The target is a single-stranded DNA-binding protein from Nitrospirota.

Target sequence: MLQVADLVSHPEQYNRQVVVVVGQVADLQTATNRRGKSFYGFLLKDTNGAVKVIGKGKTLVQNGENIVVEGKFSRLRRTGRAIIYNEIQARRILSLDRFSSELIG

Starting binder sequence: MSDFDRIMKIFKELLKERIESGEEVTEDVVKEFIKEAEKRAGSKFSKEQRQFAYIFAPYAAGQ

In silico complex, binder last:
Amino acid sequence: MLQVADLVSHPEQYNRQVVVVVGQVADLQTATNRRGKSFYGFLLKDTNGAVKVIGKGKTLVQNGENIVVEGKFSRLRRTGRAIIYNEIQARRILSLDRFSSELIG
Amino acid sequence: MSDFDRIMKIFKELLKERIESGEEVTEDVVKEFIKEAEKRAGSKFSKEQRQFAYIFAPYAAGQ
Repeated sequence: MLQVADLVSHPEQYNRQVVVVVGQVADLQTATNRRGKSFYGFLLKDTNGAVKVIGKGKTLVQNGENIVVEGKFSRLRRTGRAIIYNEIQARRILSLDRFSSELIG
Repeated sequence: MSDFDRIMKIFKELLKERIESGEEVTEDVVKEFIKEAEKRAGSKFSKEQRQFAYIFAPYAAGQ
């Protein structure tokens, strides 16, 4: 399991790989396209860096939440003429705050 | 409501209106809508925050 700082310090090392990263949610945004499909995006932050996380579907995370994200990391991804840096296309998200508060213990 | 949330709200409204009118959402349009949203909100995206506008526009136009 990686820290956000590991990705932003060594992006070529993790480029195009599935990573498991811990961080805090910031700048959460959600949207629905004209076909009714939902998607979301947020910054995954720690003290030394941030990466962008994008996913399809609906998410239950909230700003300020500590989470783990599993997904494919891209150092750079082209979308049209725009270039998106340091993005994770999320496959799974686990809330550490809700998971921890709901743990048997 | 954060400055980022305020800017994004306005940006999404501009984008929705453009899409509903049937007009194309090009990268130049996205750039113009970012500037307009920042102007109306009275604040600016950070560099990382601005990338979300470019990420969300093709999903919203989605085709």

All structures and binding outcomes described here come from computational prediction, and none has been measured.

## Mutant 1: I19Y/Y54M

I19Y/Y54M probably leaves the binder holding the target less tightly, in the prediction, than the reference (the best design so far, here the starting one). In the reference, I19 on the first helix only grazes target R34, while Y54 on the third rests against target A82. The mutant cannot be placed reliably on the target. Either the added bulk at 19 or the loss of the ring at 54 could be responsible.

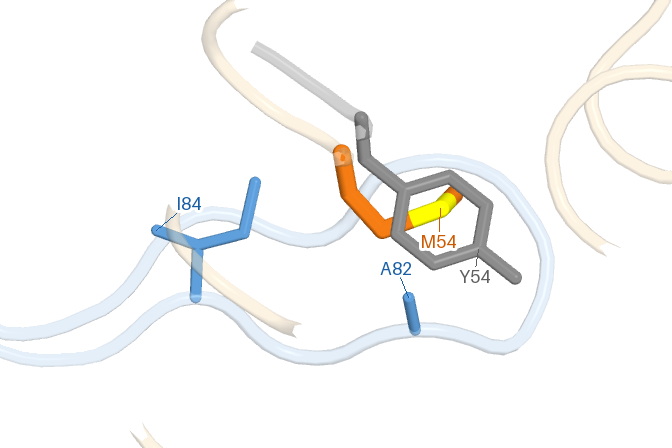
Y54M near target A82 and I84, with the old side chain in gray, the new one in orange and target residues in blue. The close-ups each come from a single predicted structure, whose polar contacts are dashed; the description keeps to bonds found in a majority of the models.

## Mutant 2: E27L/A61R

The E27L/A61R mutant seems, as modelled, to bind about as strongly as the reference, which is retained. E27, on the second helix, forms a salt bridge with target R81 and hydrogen bonds to the backbone of R81 and A82. Leucine merely leans on R81, and the salt bridge from binder D28 also disappears. R61 finds no stable partner. New packing of binder F56 and Y59 against target A31 may offset the polar losses.

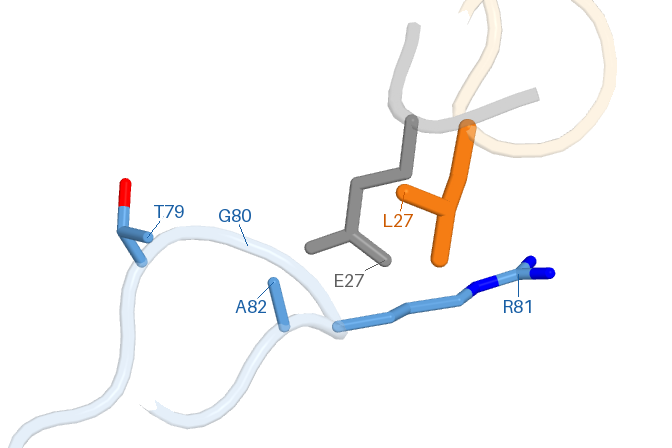
E27L beside target T79, G80, R81 and A82.

## Mutant 3: F4K/A61W

Introduced into this binder, F4K/A61W is a predicted setback for binding. F4, on the first helix, lies against target D27 and Q29, and A61, late in the third, brushes target R34. No dependable complex emerges for the mutant. Lysine might pair with the target's aspartate but gives up a flat packing surface, and tryptophan adds considerable bulk; their effects cannot be separated.

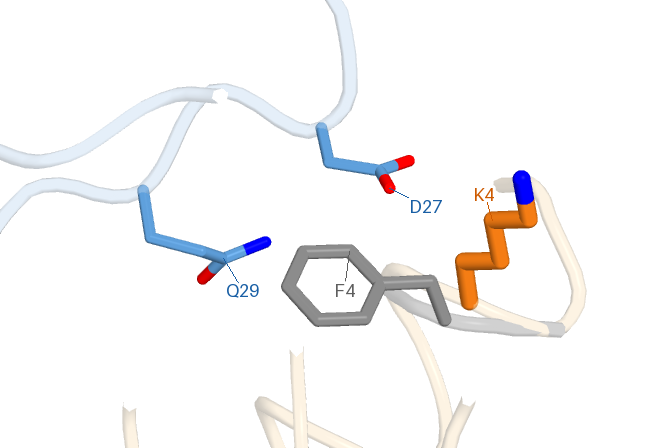
F4K, laid onto the reference pose, near target D27 and Q29.

## Mutant 4: E27D

The computed interaction between the target and the E27D mutant is essentially unaffected, and the reference stands. The shorter acid still touches target R81 and hydrogen bonds to its backbone, but forms no salt bridge. Together with the leucine mutant, this suggests that the salt bridge from binder position 27 is dispensable.

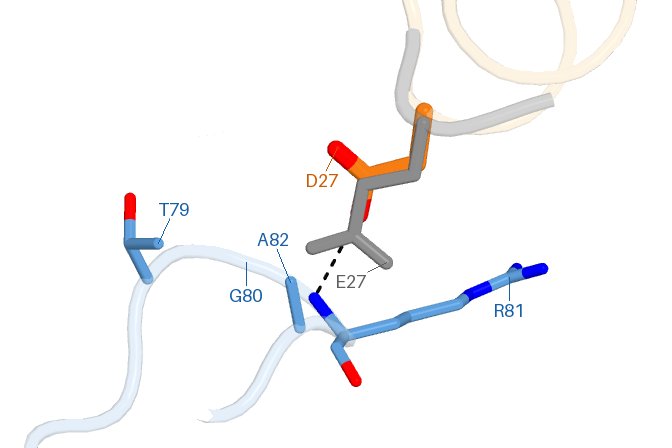
E27D beside target T79, G80, R81 and A82.

## Mutant 5: Q51Y/F52Y

Q51Y/F52Y is expected to leave the binder less tightly bound. Both positions lie on the third helix, facing the target's strands. Q51 hydrogen bonds to target K52 and to the backbone of I83 and Y85, while binder F52 covers target G41, F42, L43, K52 and I54. The mutant's placement is uncertain. A ring at 51 probably cannot reproduce the amide's bonds, and a hydroxyl at 52 may crowd a snug site.

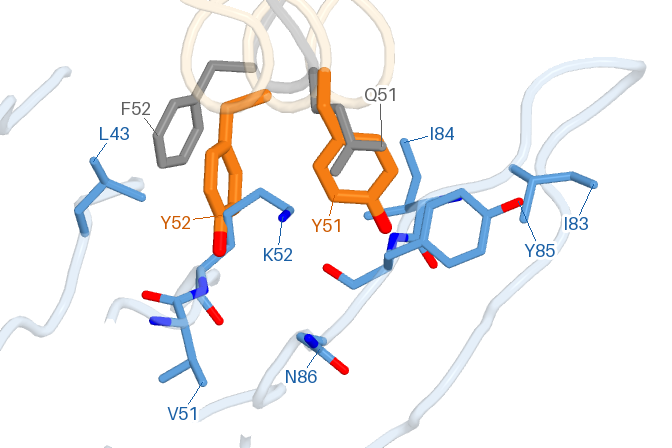
Q51Y/F52Y, laid onto the reference pose, with target residues including L43, K52, I83 and Y85.

## Mutant 6: K12E/I19V

It appears from the prediction that K12E/I19V binds less strongly than the reference. K12, on the first helix, hydrogen bonds to target Q29 and the backbone of T30, whereas I19 is marginal to the interface. The mutant has no well-defined binding position. Glutamate cannot donate hydrogen bonds as lysine does, making K12E the likelier cause, although it is not tested alone.

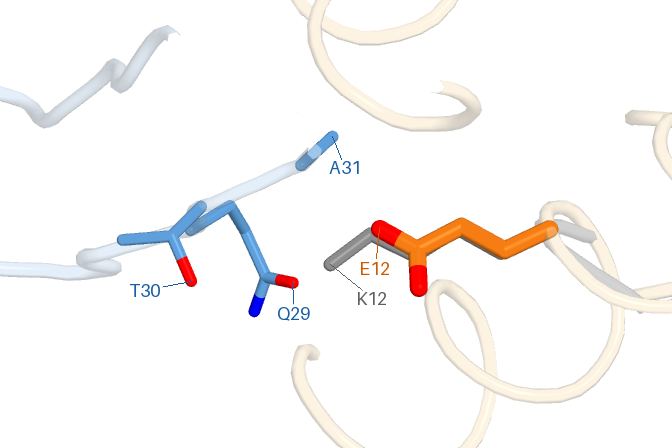
K12E, laid onto the reference pose, near target Q29, T30 and A31.

## Mutant 7: Q51L

On its own, Q51L is a computed setback for binding. Leucine is close to glutamine in size but cannot hydrogen bond to target K52 or the backbone of I83 and Y85, and the modelled complex becomes unreliable. This strand appears to need a polar partner, since covering backbone groups without satisfying them is costly.

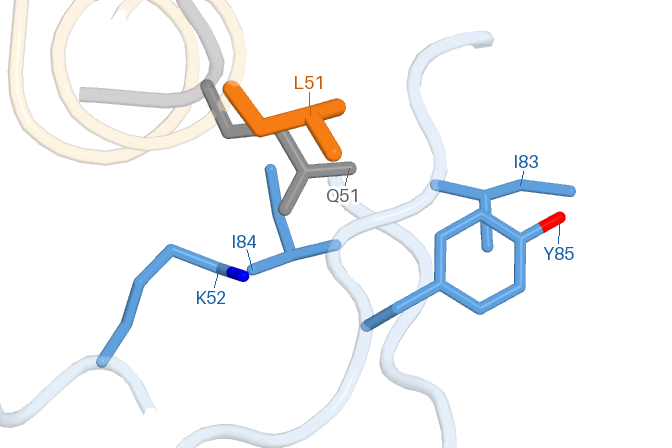
Q51L, laid onto the reference pose, near target K52, I83, I84 and Y85.

## Mutant 8: P58D

The predicted interaction benefits greatly from P58D. Proline, in the third helix, scarcely reaches target T79. Aspartate sits against that residue and forms a salt bridge with target R77, while binder F56 gains contact with target T30 and A31 and binder Q49 loses its hydrogen bond to target D27. The new charge pair plausibly drives the gain, perhaps helped by removing a proline from a helix. P58D is carried forward into the new reference.

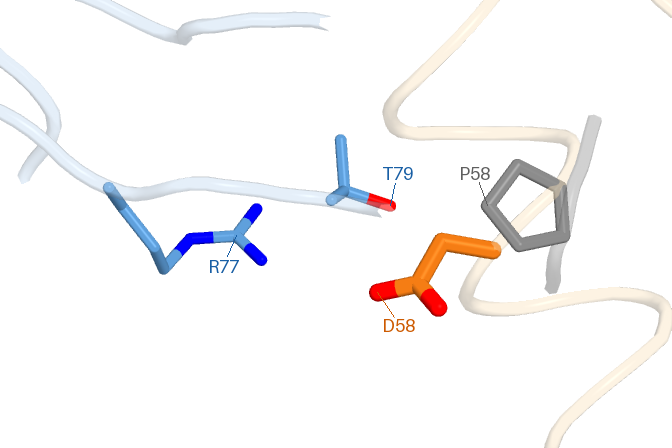
P58D beside target R77 and T79.

## Mutant 9: Q51L with D58 present

In this background, Q51L probably leaves the binder far less tightly bound, according to the model. Leucine again removes the amide that links the binder to target K52, I83 and Y85, and no trustworthy arrangement is found. The acid at binder position 58 apparently cannot make up for those bonds.

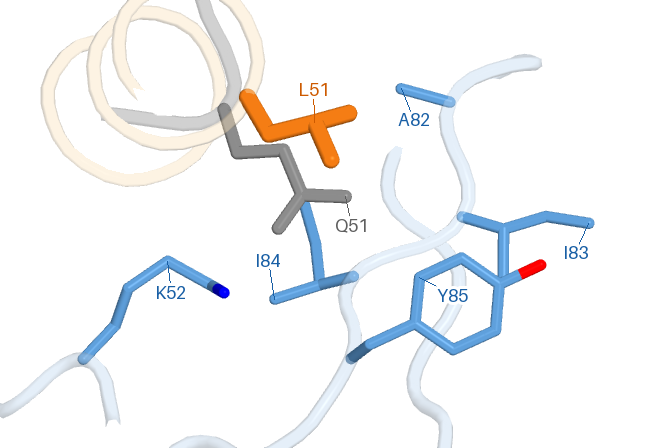
Q51L near target K52, A82, I83, I84 and Y85.

## Mutant 10: Q51N/A61L

The Q51N/A61L mutant is predicted to bind far more strongly than the reference. N51 preserves the hydrogen bonds to the backbone of target I83 and Y85 and now nestles against Y85, although the bond to target K52 is absent in this model. Position 61 bonds to target R34 through its own backbone, both as alanine and as leucine. Nearby, binder F52 shifts toward target Q29 and I55 reaches target E87. The shorter amide may seat the helix better, but neither mutation can be credited alone. Both are carried forward.

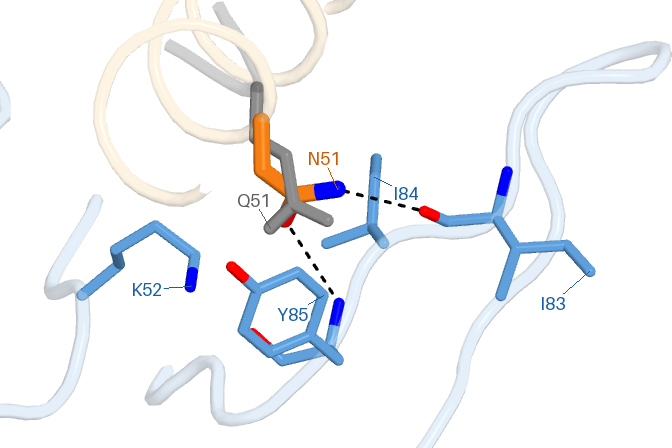
Q51N beside target K52, I83, I84 and Y85.

## Mutant 11: K12E/Q63V

Introduced into the new reference, K12E/Q63V is a large predicted setback. K12 hydrogen bonds to target Q29 and the T30 backbone, while the terminal Q63 only skims target R35 and K56. The mutant cannot be positioned with any certainty. K12E has now accompanied a loss alongside different peripheral mutations, which strengthens the suspicion that an acid is unsuitable here.

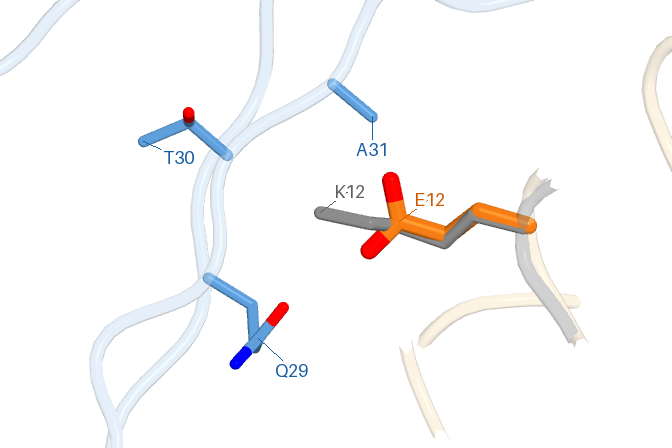
K12E, laid onto the reference pose, near target Q29, T30 and A31.

## Mutant 12: F4Y

The modelled interaction between the target and the F4Y mutant benefits greatly. Tyrosine lies against target D27 and Q29 just as phenylalanine does. Elsewhere, binder E48 gains a hydrogen bond to target Y85, K12 settles against target Q29, and E27 moves from target R81 toward A82. A hydroxyl may suit these polar surroundings, but it makes no identified bond, so the contacts do not readily explain so large a gain. F4Y joins the reference.

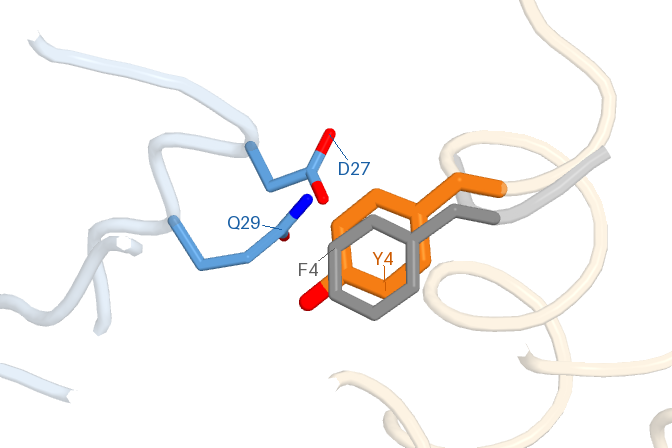
F4Y beside target D27 and Q29.

## Mutant 13: D58G

D58G most likely leaves the binder much less tightly bound in the prediction. In the reference, D58 forms a salt bridge with target R77 and a hydrogen bond to T79. Glycine can make neither, and the mutant lacks a credible binding mode. Since the original proline also lacked these bonds, glycine's tendency to loosen a helix may add to the loss.

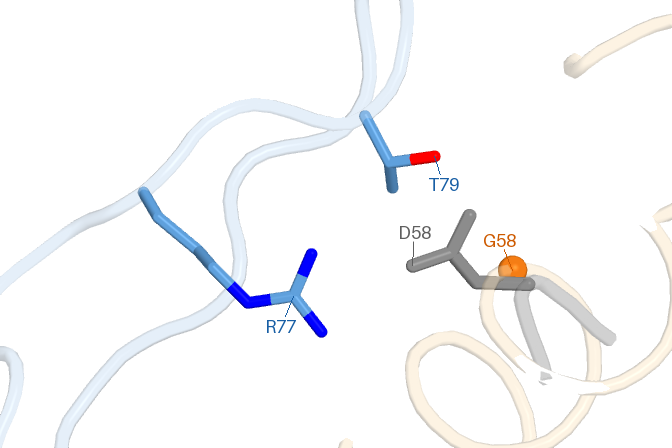
D58G, laid onto the reference pose, near target R77 and T79.

## Mutant 14: N51M/D58T

It seems that N51M/D58T binds far less strongly than the reference, as computed. Methionine cannot replace the hydrogen bonds of N51, which in this reference reach target K52 as well as the I83 and Y85 backbone. Threonine lacks the charge to pair with target R77. The complex is left unresolved, consistent with earlier losses at both positions, though the share of each is unknown.

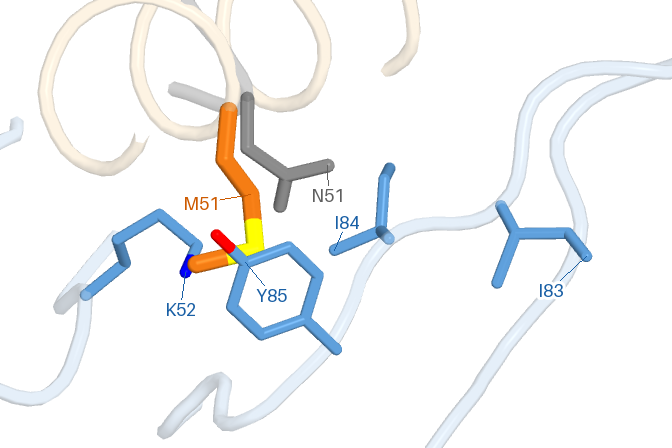
N51M, laid onto the reference pose, near target K52, I83, I84 and Y85.

## Mutant 15: K12L

K12L is an expected setback for binding. The lysine's hydrogen bonds to target Q29 and the T30 backbone vanish, and leucine makes only glancing contact with Q29 and A31. Binder Y4 also leaves Q29, and E48 loses its bond to target Y85. This isolated mutation suggests that position 12 depends on its polar tip, for which hydrophobic bulk is no substitute.

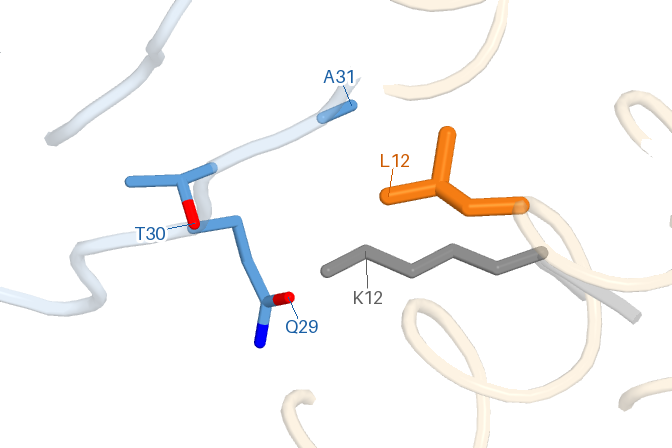
K12L near target Q29, T30 and A31.

## Mutant 16: N51D/L61D

The predicted interaction suffers severely with N51D/L61D. D51 still touches target K52 but loses the hydrogen bonds to it and to the I83 and Y85 backbone. D61 keeps its backbone bond and adds salt bridges to target R34 and R81, while binder D28 loses its own to R81. Aspartate has the shape of asparagine but no donor group, so position 51 is the likelier source of the loss. New salt bridges do not guarantee a better design.

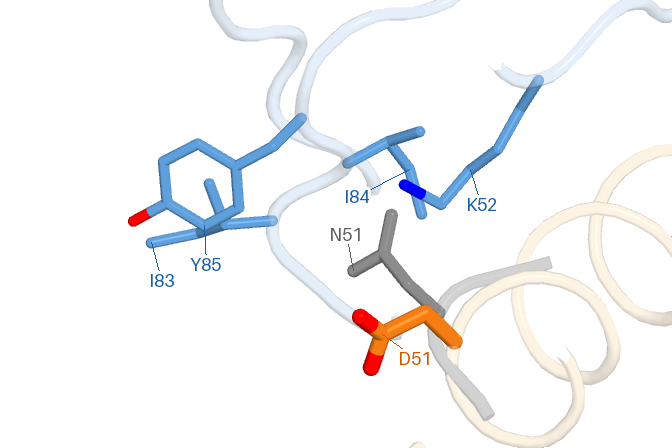
N51D beside target K52, I83, I84 and Y85.

## Mutant 17: F52I/D58W

F52I/D58W probably leaves the binder much less tightly bound, as modelled. Binder F52 lies across target Q29, G41 and K52, where the glycine leaves room for a flat ring that branched isoleucine may fill poorly. Tryptophan removes the acid facing target R77. The prediction settles on no convincing complex, and because replacing D58 alone is already costly, the effect of F52I remains uncertain.

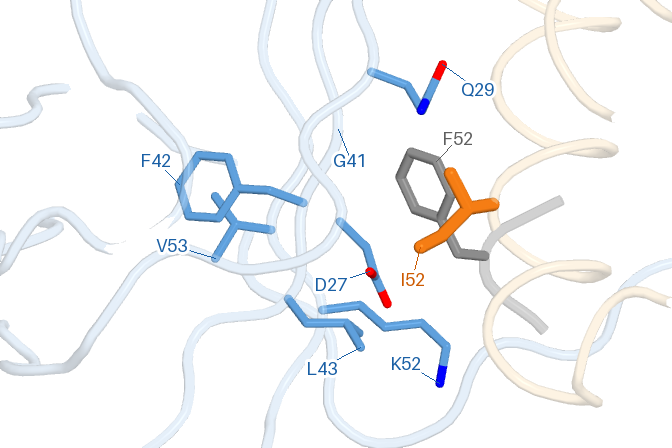
F52I among target residues including Q29, G41, L43 and K52.

## Mutant 18: A60K

The A60K mutant appears in the model to bind far less strongly than the reference. A60, on the third helix, tucks against target F39 and forms a backbone-to-backbone hydrogen bond with target R34. With lysine, the binder's location becomes doubtful. So close an approach probably leaves little room for a long side chain, and a positive charge near R34 may also be repelled.

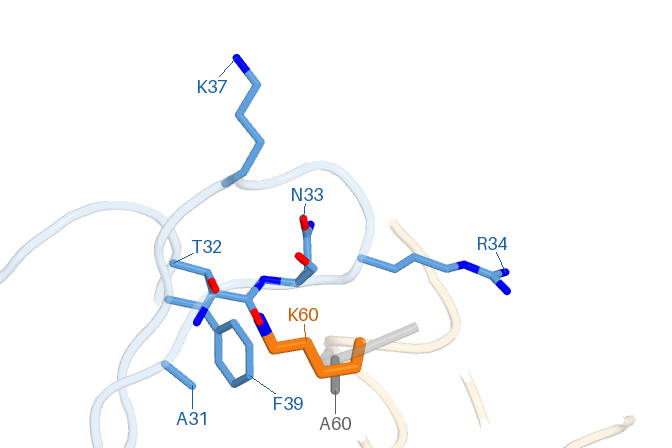
A60K, laid onto the reference pose, with target residues including N33, R34, K37 and F39.

## Mutant 19: Y4N/K12Q

Introduced together, Y4N/K12Q is a predicted setback for binding. N4 retains only faint contact with target D27, where tyrosine covers both D27 and Q29. Q12 keeps a hydrogen bond to Q29 but loses the one to the T30 backbone. Both shorter side chains engage the target less fully, and either could account for the result.

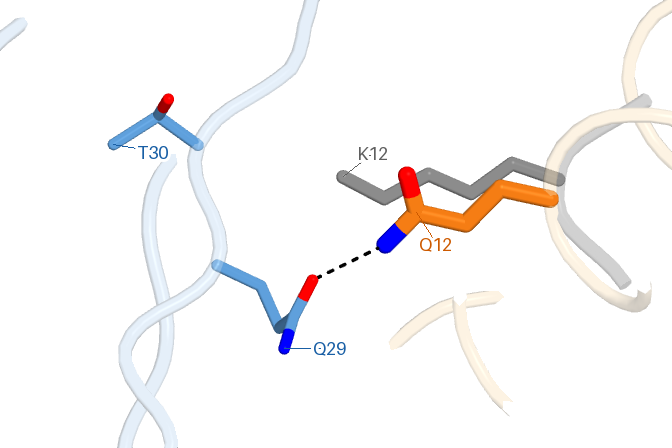
K12Q beside target Q29 and T30.

## The resulting design

The best design is mutant 12, which carries F4Y/Q51N/P58D/A61L. Its interface is predicted with confidence, and its computed binding is far better than that of the starting design.

Final binder sequence: MSDYDRIMKIFKELLKERIESGEEVTEDVVKEFIKEAEKRAGSKFSKEQRNFAYIFADYALGQ

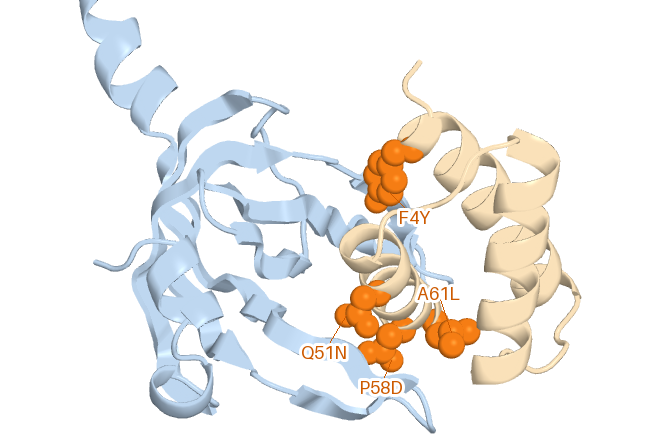
The final complex, with the target in pale blue, the binder in pale orange and the side chains that differ from the start as orange spheres.

## What the target wants from a binder

The predictions favor an interface carried by the binder's third helix. Position 51 needs a neutral amide that can hydrogen bond to the backbone of target I83 and Y85; asparagine serves in the best design, while every mutant with a hydrophobic, aromatic or acidic residue there fares worse. Position 58 favors aspartate, facing target R77 and T79. Position 60 appears to need a small side chain, allowing close approach to target F39 and R34, and lysine should be avoided there.

Between these positions, binder F52, I55, F56 and Y59 cover the target's strands around F39, G41, K52, I54 and I84. This hydrophobic face seems worth preserving, although only F52 is varied, and never alone.

On the first helix, the predictions favor tyrosine at position 4, against target D27 and Q29, and lysine at position 12, bonding to target Q29 and the T30 backbone. Designs that lose the ring at 4, or place an acidic or shorter residue at 12, are all predicted to bind less well.

Binder position 27 is more tolerant, and position 61 acts mainly through its backbone in the best design. Additional charge pairs with the target's R34 and R81 loops should not be sought at the expense of the hydrogen bonds from position 51.